# Shaping a nanobody against a charged helical surface

Helices that mix acidic, basic and small nonpolar side chains pose a chemical problem: a binder must cover the nonpolar patches without stranding nearby charges away from water. Here the helices belong to a Micromonospora protein of the nucleotidyl transferase AbiEii/AbiGii toxin family, and the binder is a nanobody.

Target sequence: MPCALTTWLTAPPRTSTSLRPLPCRFPVLAFEDAIGLKVRALHDRAAHRDYIDVRAANERLAWSELERLAARHTAGFALEELADRLGGVTERDSRTFRSYGLTEPQVDELRRWALRWEADIRARLANGETGPTGVPDDDWDTYLDQR

Starting nanobody: QVQLVESGGGLVQPGGSLRLSCAASGSIYGFPGMGWYRQAPGKQRELVAHILLDGTTEYADSVKGRFTISRDNAKNTVYLQMNSLKPEDTAVYYCNEQLYTRRGGRIIILPEYGSWGQGTQVTVSS

Backbone model:
């Protein structure tokens, strides 16, 4: 993929510092970090937007990659917790999903998507999988310093 | 979307056997479970058997010991082996993508979220 310069150009700077072009590899690192944080939000909070954002990320990354990225950014990452949060989609009000612009069929598909992922995780846990190891917050800081 | 295609129905004598198949397509990540339901004329549709992604199975009391549900995940196909068939087993058999969630240690089946097949007729008579 080419560099994601659009993200940098569409956000006004807060400090009036001039922006210089960054190497292409920096946008790749920012992409994986952004995805890891989105899955962390689903794991820790499971608000309506967290389901929406992670499903969008699943268009590009498999469930296993999303789990791996979440573990890098989530102290105490646990597949059991993610599964519980995914099942929680059935308790989320459709009206709030619709306020983000989803049609009723799209809400139904989002719920089916989350339930399928929950079932996948629980089947893997039943077969003895323990999931990726969570990464402490200081490892996240170390990762950012290397960029 | 999941599309379901049943096959294997037919006419069989009492005591005979049939094997039903339900092939699923259209899902990149598969489906979490599958249920077989049946509906005889004038009766409500009833669950016959289900198998979840983790291998958990349940059977209606009327078919325990005679029917066996199994799945082949490589083919996205679920089978219902029906042995010792009785005239009371005569019905249209439907498969359903059986979505579910686990809440408080209980499994909650959500058939309304899943797709249904078109059905296959099983007739048990002499």
């Amino acid at each position: 993929m080419p560099c994601a310069l659009t993200t940098w150009l569409t956000a006004p700077p807060r400090t009036s510092t001039s922006l210089r072009p960054l190497p292409c590899r920096f946008p790749v690192l920012a992409f994986e970090d952004a995805i890891g944080l989105k899955v962390r939000a689903l794991h820790d909070r499971a608000a309506h937007r967290d389901y929406i954002d992670v499903r969008a990320a699943n268009e590009r990354l498999a469930w296993s990659e999303l789990e791996r990225l979440a573990a890098r950014h989530t102290a105490g990452f646990a597949l059991e917790e993610l599964a519980d949060r995914l099942g929680g989609v059935t308790e989320r009000d459709s009206r709030t999903f619709r306020s983000y612009g989803l049609t009723e069929p799209q809400v139904d598909e989002l719920r089916r998507w989350a339930l399928r992922w929950e079932a996948d995780i629980r089947a893997r846990l039943a077969n003895g999988e323990t999931g990726p190891t969570g990464v402490p917050d200081d490892d996240w800081d170390t990762y950012l310093d290397q960029r | 979307q999941v599309q379901l295609v049943e096959s294997g129905g037919g006419l069989v004598q009492p005591g005979g056997s049939l094997r039903l198949s339900c092939a699923a397509s259209g899902s990149i990540y598969g489906f979490p479970g599958m249920g077989w339901y049946r509906q005889a004329p004038g009766k409500q549709r009833e669950l016959v058997a289900h198998i979840l992604l983790d291998g958990t199975t349940e059977y209606a009391d009327s078919v325990k010991g005679r029917f066996t549900i199994s799945r082949d995940n490589a083919k996205n196909t679920v089978y219902l082996q029906m042995n010792s068939l009785k005239p009371e087993d005569t019905a249209v058999y439907y498969c359903n993508e059986q979505l579910y969630t686990r809440r408080g240690g209980r499994i909650i089946i959500l058939p309304e979220y899943g797709s249904w097949g078109q059905g296959t007729q099983v007739t048990v008579s002499s």

All structures and binding effects described here are computed, not measured. Numbering runs sequentially along each chain, without an antibody scheme. Substitutions are made in the incumbent, the best binder so far, and are discarded unless the new design displaces it.

## Design 1: L99V + R103N

In the binder's CDR3, Leu99 packs against target Arg112 and Leu115, while Arg103 forms a salt bridge with target Glu91 and hydrogen-bonds to the Asp84 backbone. The change decreases predicted affinity. Val99 retains only Leu115, and Asn103 has no stable partner. Both shorter side chains probably lack reach.

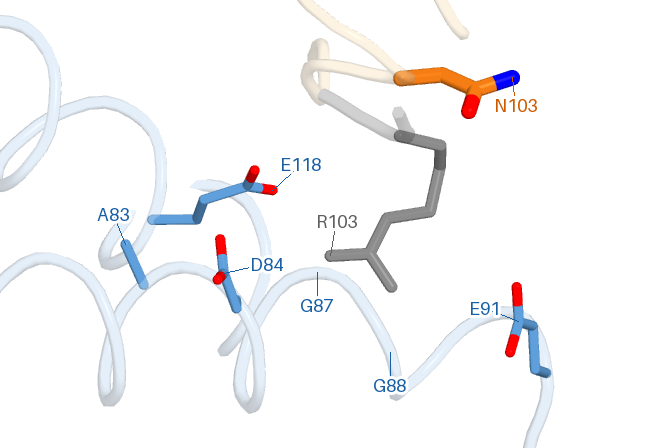
R103N near target Asp84 and Glu91, with the old side chain gray, the new one orange and target residues blue. Throughout, dashed lines are the polar contacts of just the one model drawn; a bond that most other predictions lack is treated as absent in the text.

## Design 2: E97Y + Y100F

Also in CDR3, Glu97 pairs with target Arg116, and Tyr100 rests on target Ala119. After these substitutions, predicted affinity is much lower. No reliable binding geometry emerges. Removing Glu97's charge is a plausible cause, though Tyr100's hydroxyl disappears too.

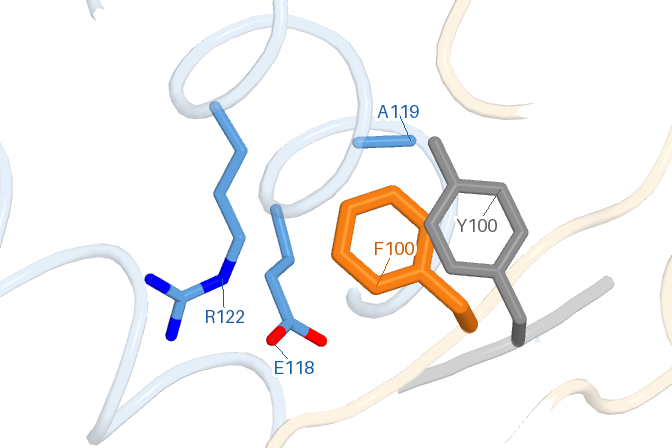
Y100F near target Glu118, Ala119 and Arg122.

## Design 3: T101I + R102K

Binder Thr101 and the backbone of Arg102 hydrogen-bond to target Glu118; Arg102 also lies against the like-charged target Arg122. This variant is predicted to lose much affinity. Ile101 meets target Gly87 and Lys102 stays beside Arg122, but the bonds to Glu118 vanish, probably leaving its carboxylate poorly satisfied.

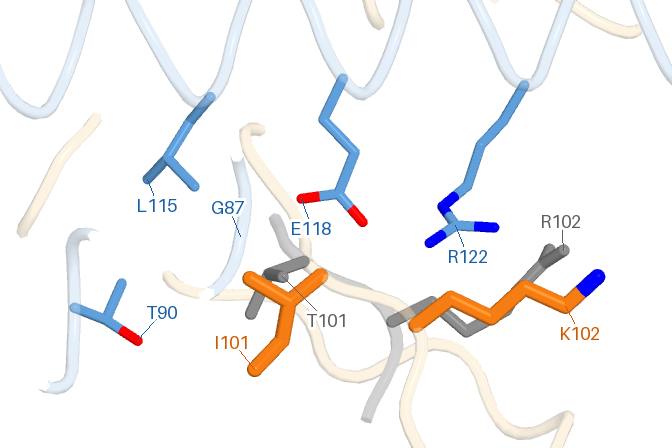
T101I + R102K near target Gly87, Glu118 and Arg122.

## Design 4: D54V + R103L

Asp54, in CDR2, touches target Ala123, and Arg103 engages target Asp84 and Glu91. The change sharply decreases predicted affinity. Val54 only grazes target Ala126, and Leu103 only grazes Glu91. A hydrocarbon side chain cannot replace a salt bridge, which may explain part of the loss.

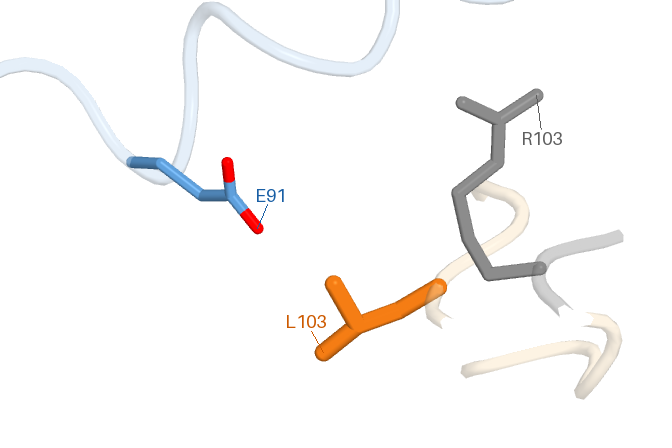
R103L near target Glu91, with the old binder laid onto the new pose.

## Design 5: P32W + T101H

Pro32, in CDR1, sits against target Arg116 and Ala119, while Thr101 bonds to target Glu118. Afterward, computed affinity is far lower. Trp32 keeps only Ala119, and His101 contacts target Gly87 instead of Glu118. As with isoleucine, a larger residue at 101 seems unable to reproduce threonine's hydrogen bond.

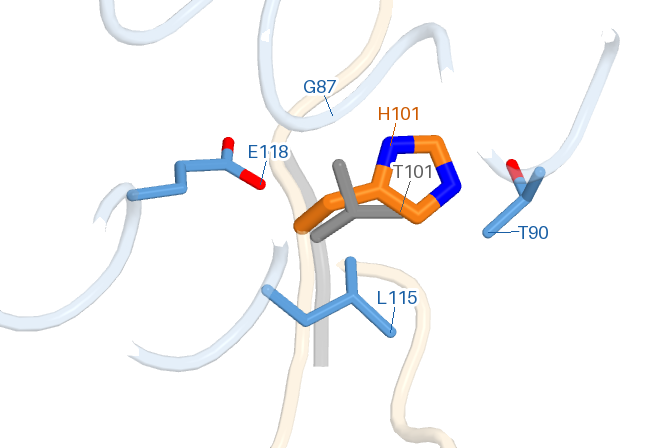
T101H near target Gly87 and Glu118.

## Design 6: Y100R + Y113Q

Tyr100 covers target Ala119, and Tyr113, also in CDR3, covers target Arg111 and Leu115. The variant loses substantial affinity in the prediction. The binder shifts, Arg100 merely brushes target Leu115 and Glu118, and Gln113 keeps only Leu115. Flexible polar chains probably pack less well here than aromatic rings.

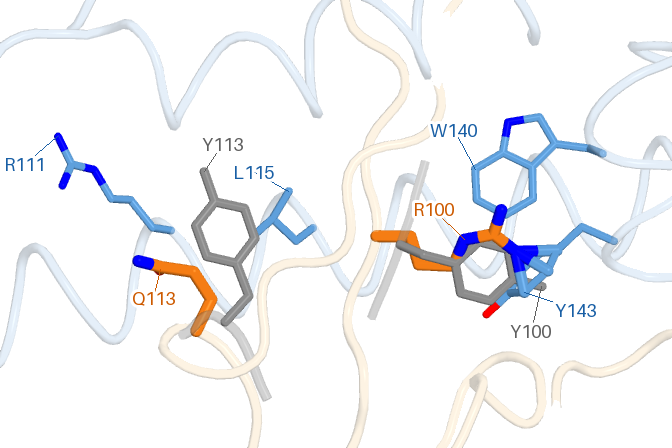
Y100R + Y113Q near target Arg111 and Leu115, with the old binder laid onto the new pose.

## Design 7: D54M + R103T

Asp54 adjoins target Ala123, and Arg103 reaches target Asp84 and Glu91. This pair greatly decreases modelled affinity. Met54 skims target Arg122 and Ala126, while Thr103 makes no lasting contact, presumably being too short and lacking the charge to attract Glu91.

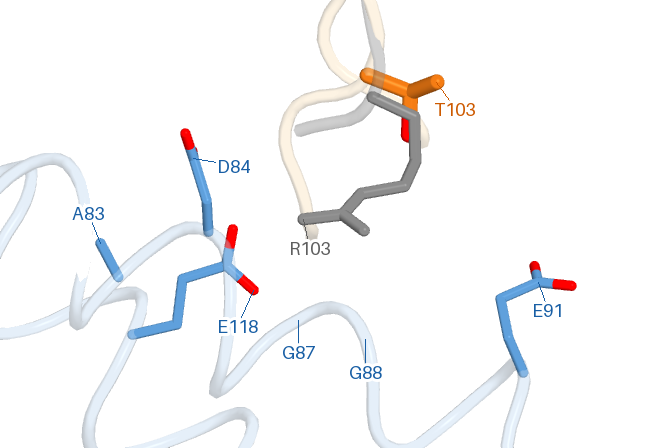
R103T near target Asp84 and Glu91.

## Design 8: D54I + E97L

These substitutions remove the acids facing target Ala123 and Arg116, respectively. Predicted affinity is much lower. The binder shifts, and neither new residue holds a contact. Added packing by binder Leu99, Tyr100 and Tyr113 apparently cannot compensate for the lost salt bridge and Ala123 contact.

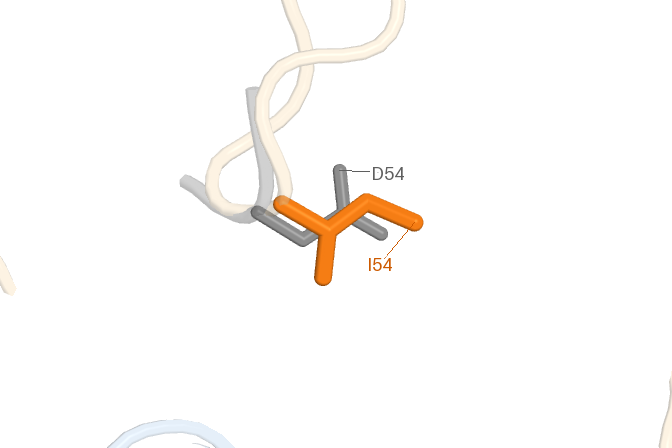
D54I, with the old binder laid onto the new pose and no target residue close enough to draw.

## Design 9: S27P + R103K

Ser27, in CDR1, has no regular target partner, whereas Arg103 binds target Glu91 and the Asp84 backbone. The variant is predicted to lose affinity. Lys103 preserves the salt bridge but not the backbone bond, and Pro27 makes no stable contact. Charge alone may not replace arginine's branched hydrogen-bonding group, although proline could also disturb CDR1.

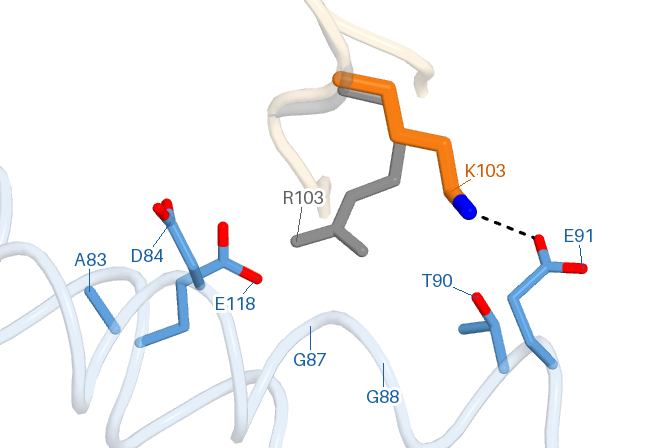
R103K near target Asp84, Thr90 and Glu91.

## Design 10: Y29K + Y100P

Tyr29, in CDR1, packs against target Trp63, and Tyr100 against target Ala119. The change decreases predicted affinity. The binder shifts, leaving Lys29 marginally touching target Asp120 and Pro100 loosely near Ala119. Binder Arg102 gains a salt bridge to target Glu80, but the lost aromatic packing seems to outweigh it.

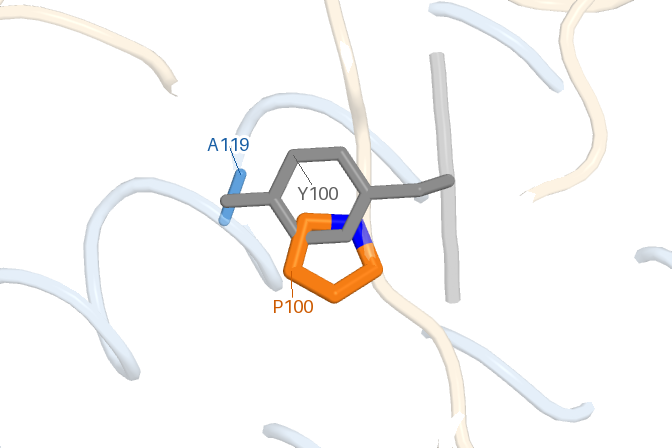
Y100P near target Ala119.

## Design 11: E97G + Y100L

Glu97 pairs with target Arg116, and Tyr100 lies over target Ala119. After the change, computed affinity is far lower. Gly97 has no persistent contact, and Leu100 just brushes target Leu115 and Glu118. The missing charge pair and the missing ring may both contribute.

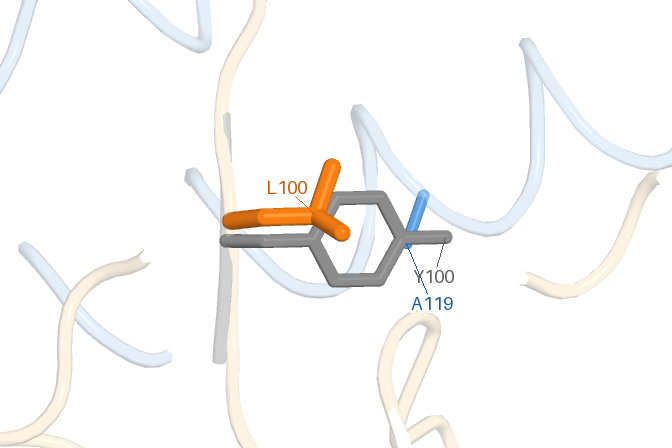
Y100L near target Ala119.

## Design 12: Y29F + R103M

Tyr29 meets target Trp63, while Arg103 bonds to target Asp84 and Glu91. This variant is expected to lose much affinity. Its placement on the target is uncertain, so contacts offer no explanation. Chemically, losing arginine's charge is more drastic than losing tyrosine's hydroxyl.

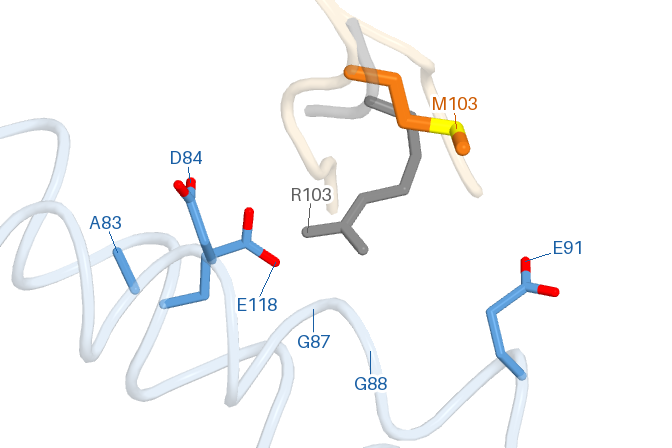
R103M near target Asp84 and Glu91.

## Design 13: D54K + E97W

Asp54 touches target Ala123, and Glu97 offsets the charge of target Arg116. The change strongly decreases predicted affinity. No dependable pose results, but trading two acids for a base and a bulky ring plausibly suits this arginine-rich helix poorly.

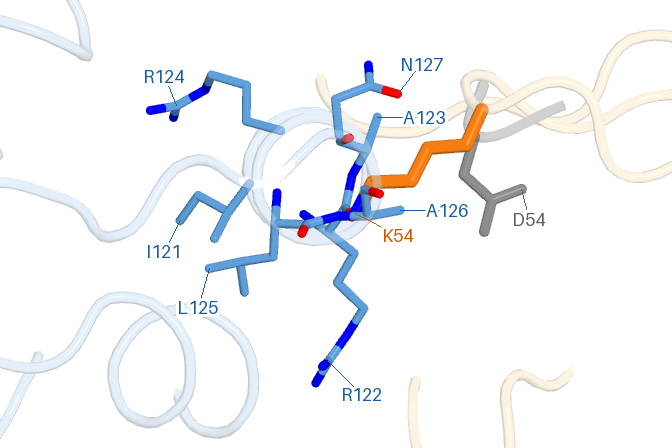
D54K near target Arg122, Ala123 and Ala126, with the variant laid onto the earlier design's pose.

## Design 14: Y29W + E97Y

Tyr29 rests against target Trp63, and Glu97 pairs with target Arg116. With these substitutions, modelled affinity is much lower. Trp29 spans Trp63 and Arg116, but Tyr97 finds no partner, and binder Asp54 and Tyr100 lose their packing. Covering Arg116 seems a poor substitute for pairing its charge.

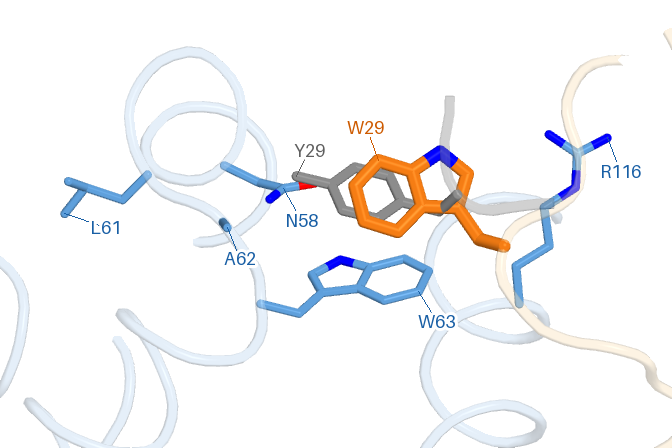
Y29W near target Asn58, Trp63 and Arg116.

## Design 15: G30P + T57I

Gly30, in CDR1, scarcely touches target Arg116, and Thr57, in CDR2, has no stable target contact. The variant gains predicted affinity and becomes the incumbent, carrying both substitutions forward. Neither new residue holds onto the target, so contacts do not explain the gain. Proline may stiffen CDR1 in a useful shape, but its effect cannot be separated from isoleucine's.

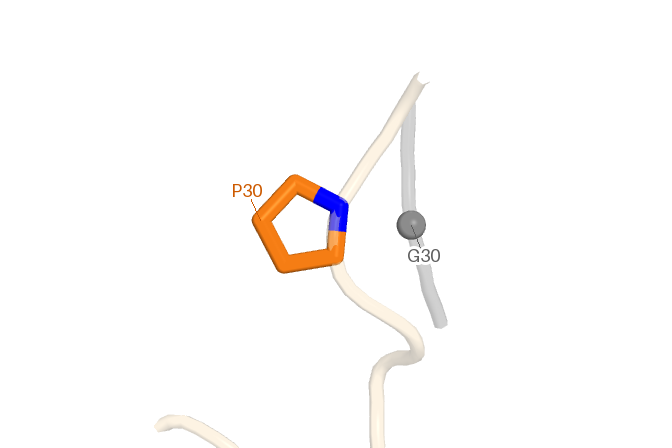
G30P, with no target residue close enough to draw.

## Design 16: L99V + R102Y

In the new incumbent, Leu99 packs against target Arg112, while Arg102 lies against target Arg122 and bonds through its backbone to Glu118. The change decreases predicted affinity. Tyr102 preserves these contacts without the like-charge pairing, but Val99 trades Arg112 for target Leu115. Valine's short reach is a possible cause, as in Design 1.

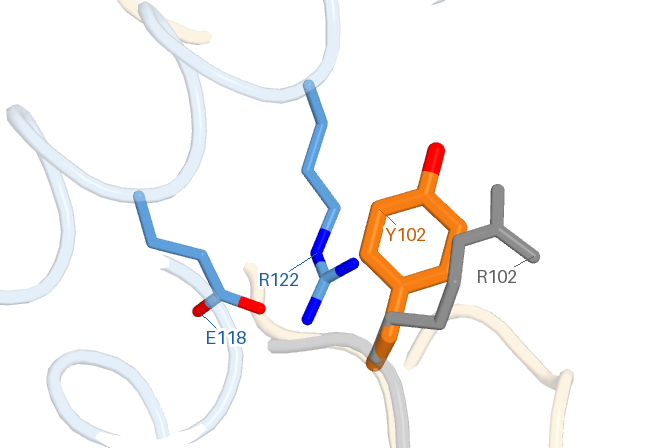
R102Y near target Glu118 and Arg122.

## Design 17: L53F + R103W

Leu53, in CDR2, covers target Ala119 and Ala123, while Arg103 contacts target Asp84, Gly87 and Glu91. Afterward, predicted affinity is far lower. Phe53 loses hold of the alanines, and Trp103 hardly reaches Glu91. Bulk apparently replaces neither leucine's fit nor arginine's charge.

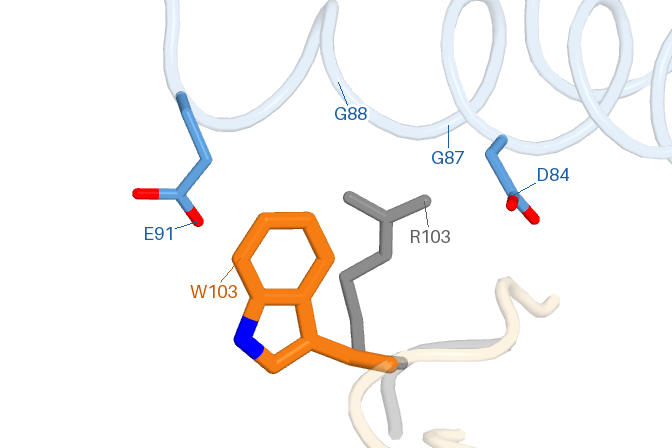
R103W near target Asp84, Gly87 and Glu91.

## Design 18: Q98L + L99F

In CDR3, Gln98 has no lasting target contact, and Leu99 meets target Arg112. The variant gains predicted affinity and becomes the incumbent. Phe99 spreads across target Arg112, Leu115 and Arg116, while Leu98 stays off the interface. Binder Tyr29 adds packing on Arg116, and Arg103 exchanges its bond to target Asp84 for one to Thr90. The broad ring probably suits leucine and the nonpolar stems of the arginines, though Leu98 may contribute indirectly.

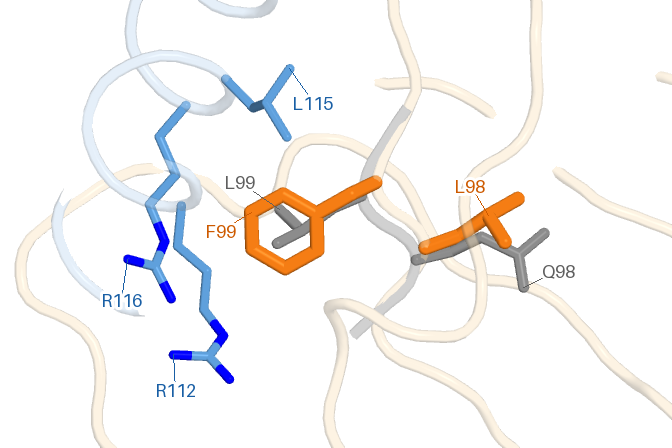
Q98L + L99F near target Arg112, Leu115 and Arg116.

## What this target asks of a binder

The best design carries G30P + T57I + Q98L + L99F. It has a confidently modelled interface and is predicted to bind far better than the starting nanobody.

Final nanobody: QVQLVESGGGLVQPGGSLRLSCAASGSIYPFPGMGWYRQAPGKQRELVAHILLDGTIEYADSVKGRFTISRDNAKNTVYLQMNSLKPEDTAVYYCNELFYTRRGGRIIILPEYGSWGQGTQVTVSS

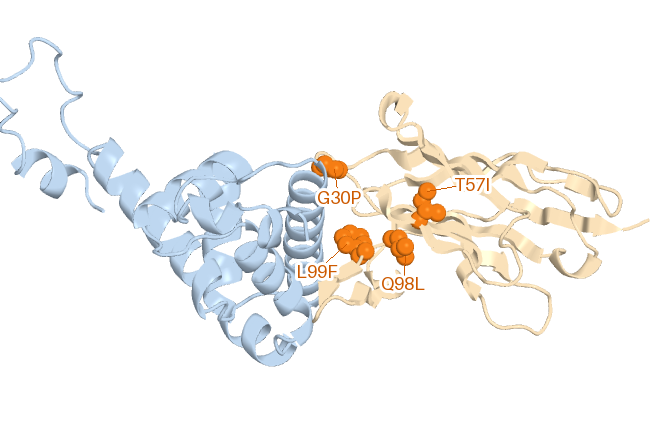
The final complex, with the target pale blue, the binder pale orange and side chains that differ from the start as orange spheres.

Because substitutions come in pairs, individual preferences remain inferences. The predictions favor polar anchors in CDR3: an acid at 97 for target Arg116, a small hydroxyl-bearing residue at 101 for target Glu118, and arginine at 103 for target Glu91. Binder Arg102 adds a backbone bond to Glu118 and, in the final model, a salt bridge to target Glu80.

Around these anchors, they favor close packing: binder Phe99 and Tyr113 around target Leu115 and its neighboring arginines, Tyr29 against target Trp63, and Pro32, Leu53, Asp54 and Tyr100 over target Ala119 and Ala123. Pro30, Ile57 and Leu98 accompany the predicted gains without steady target contacts.

The predictions disfavor neutralizing 97 or 103, enlarging 101, shortening 99, removing the aromatic rings, and putting bulky residues at 32 or 53. This surface appears to reward broader nonpolar coverage when its charge pairs stay intact.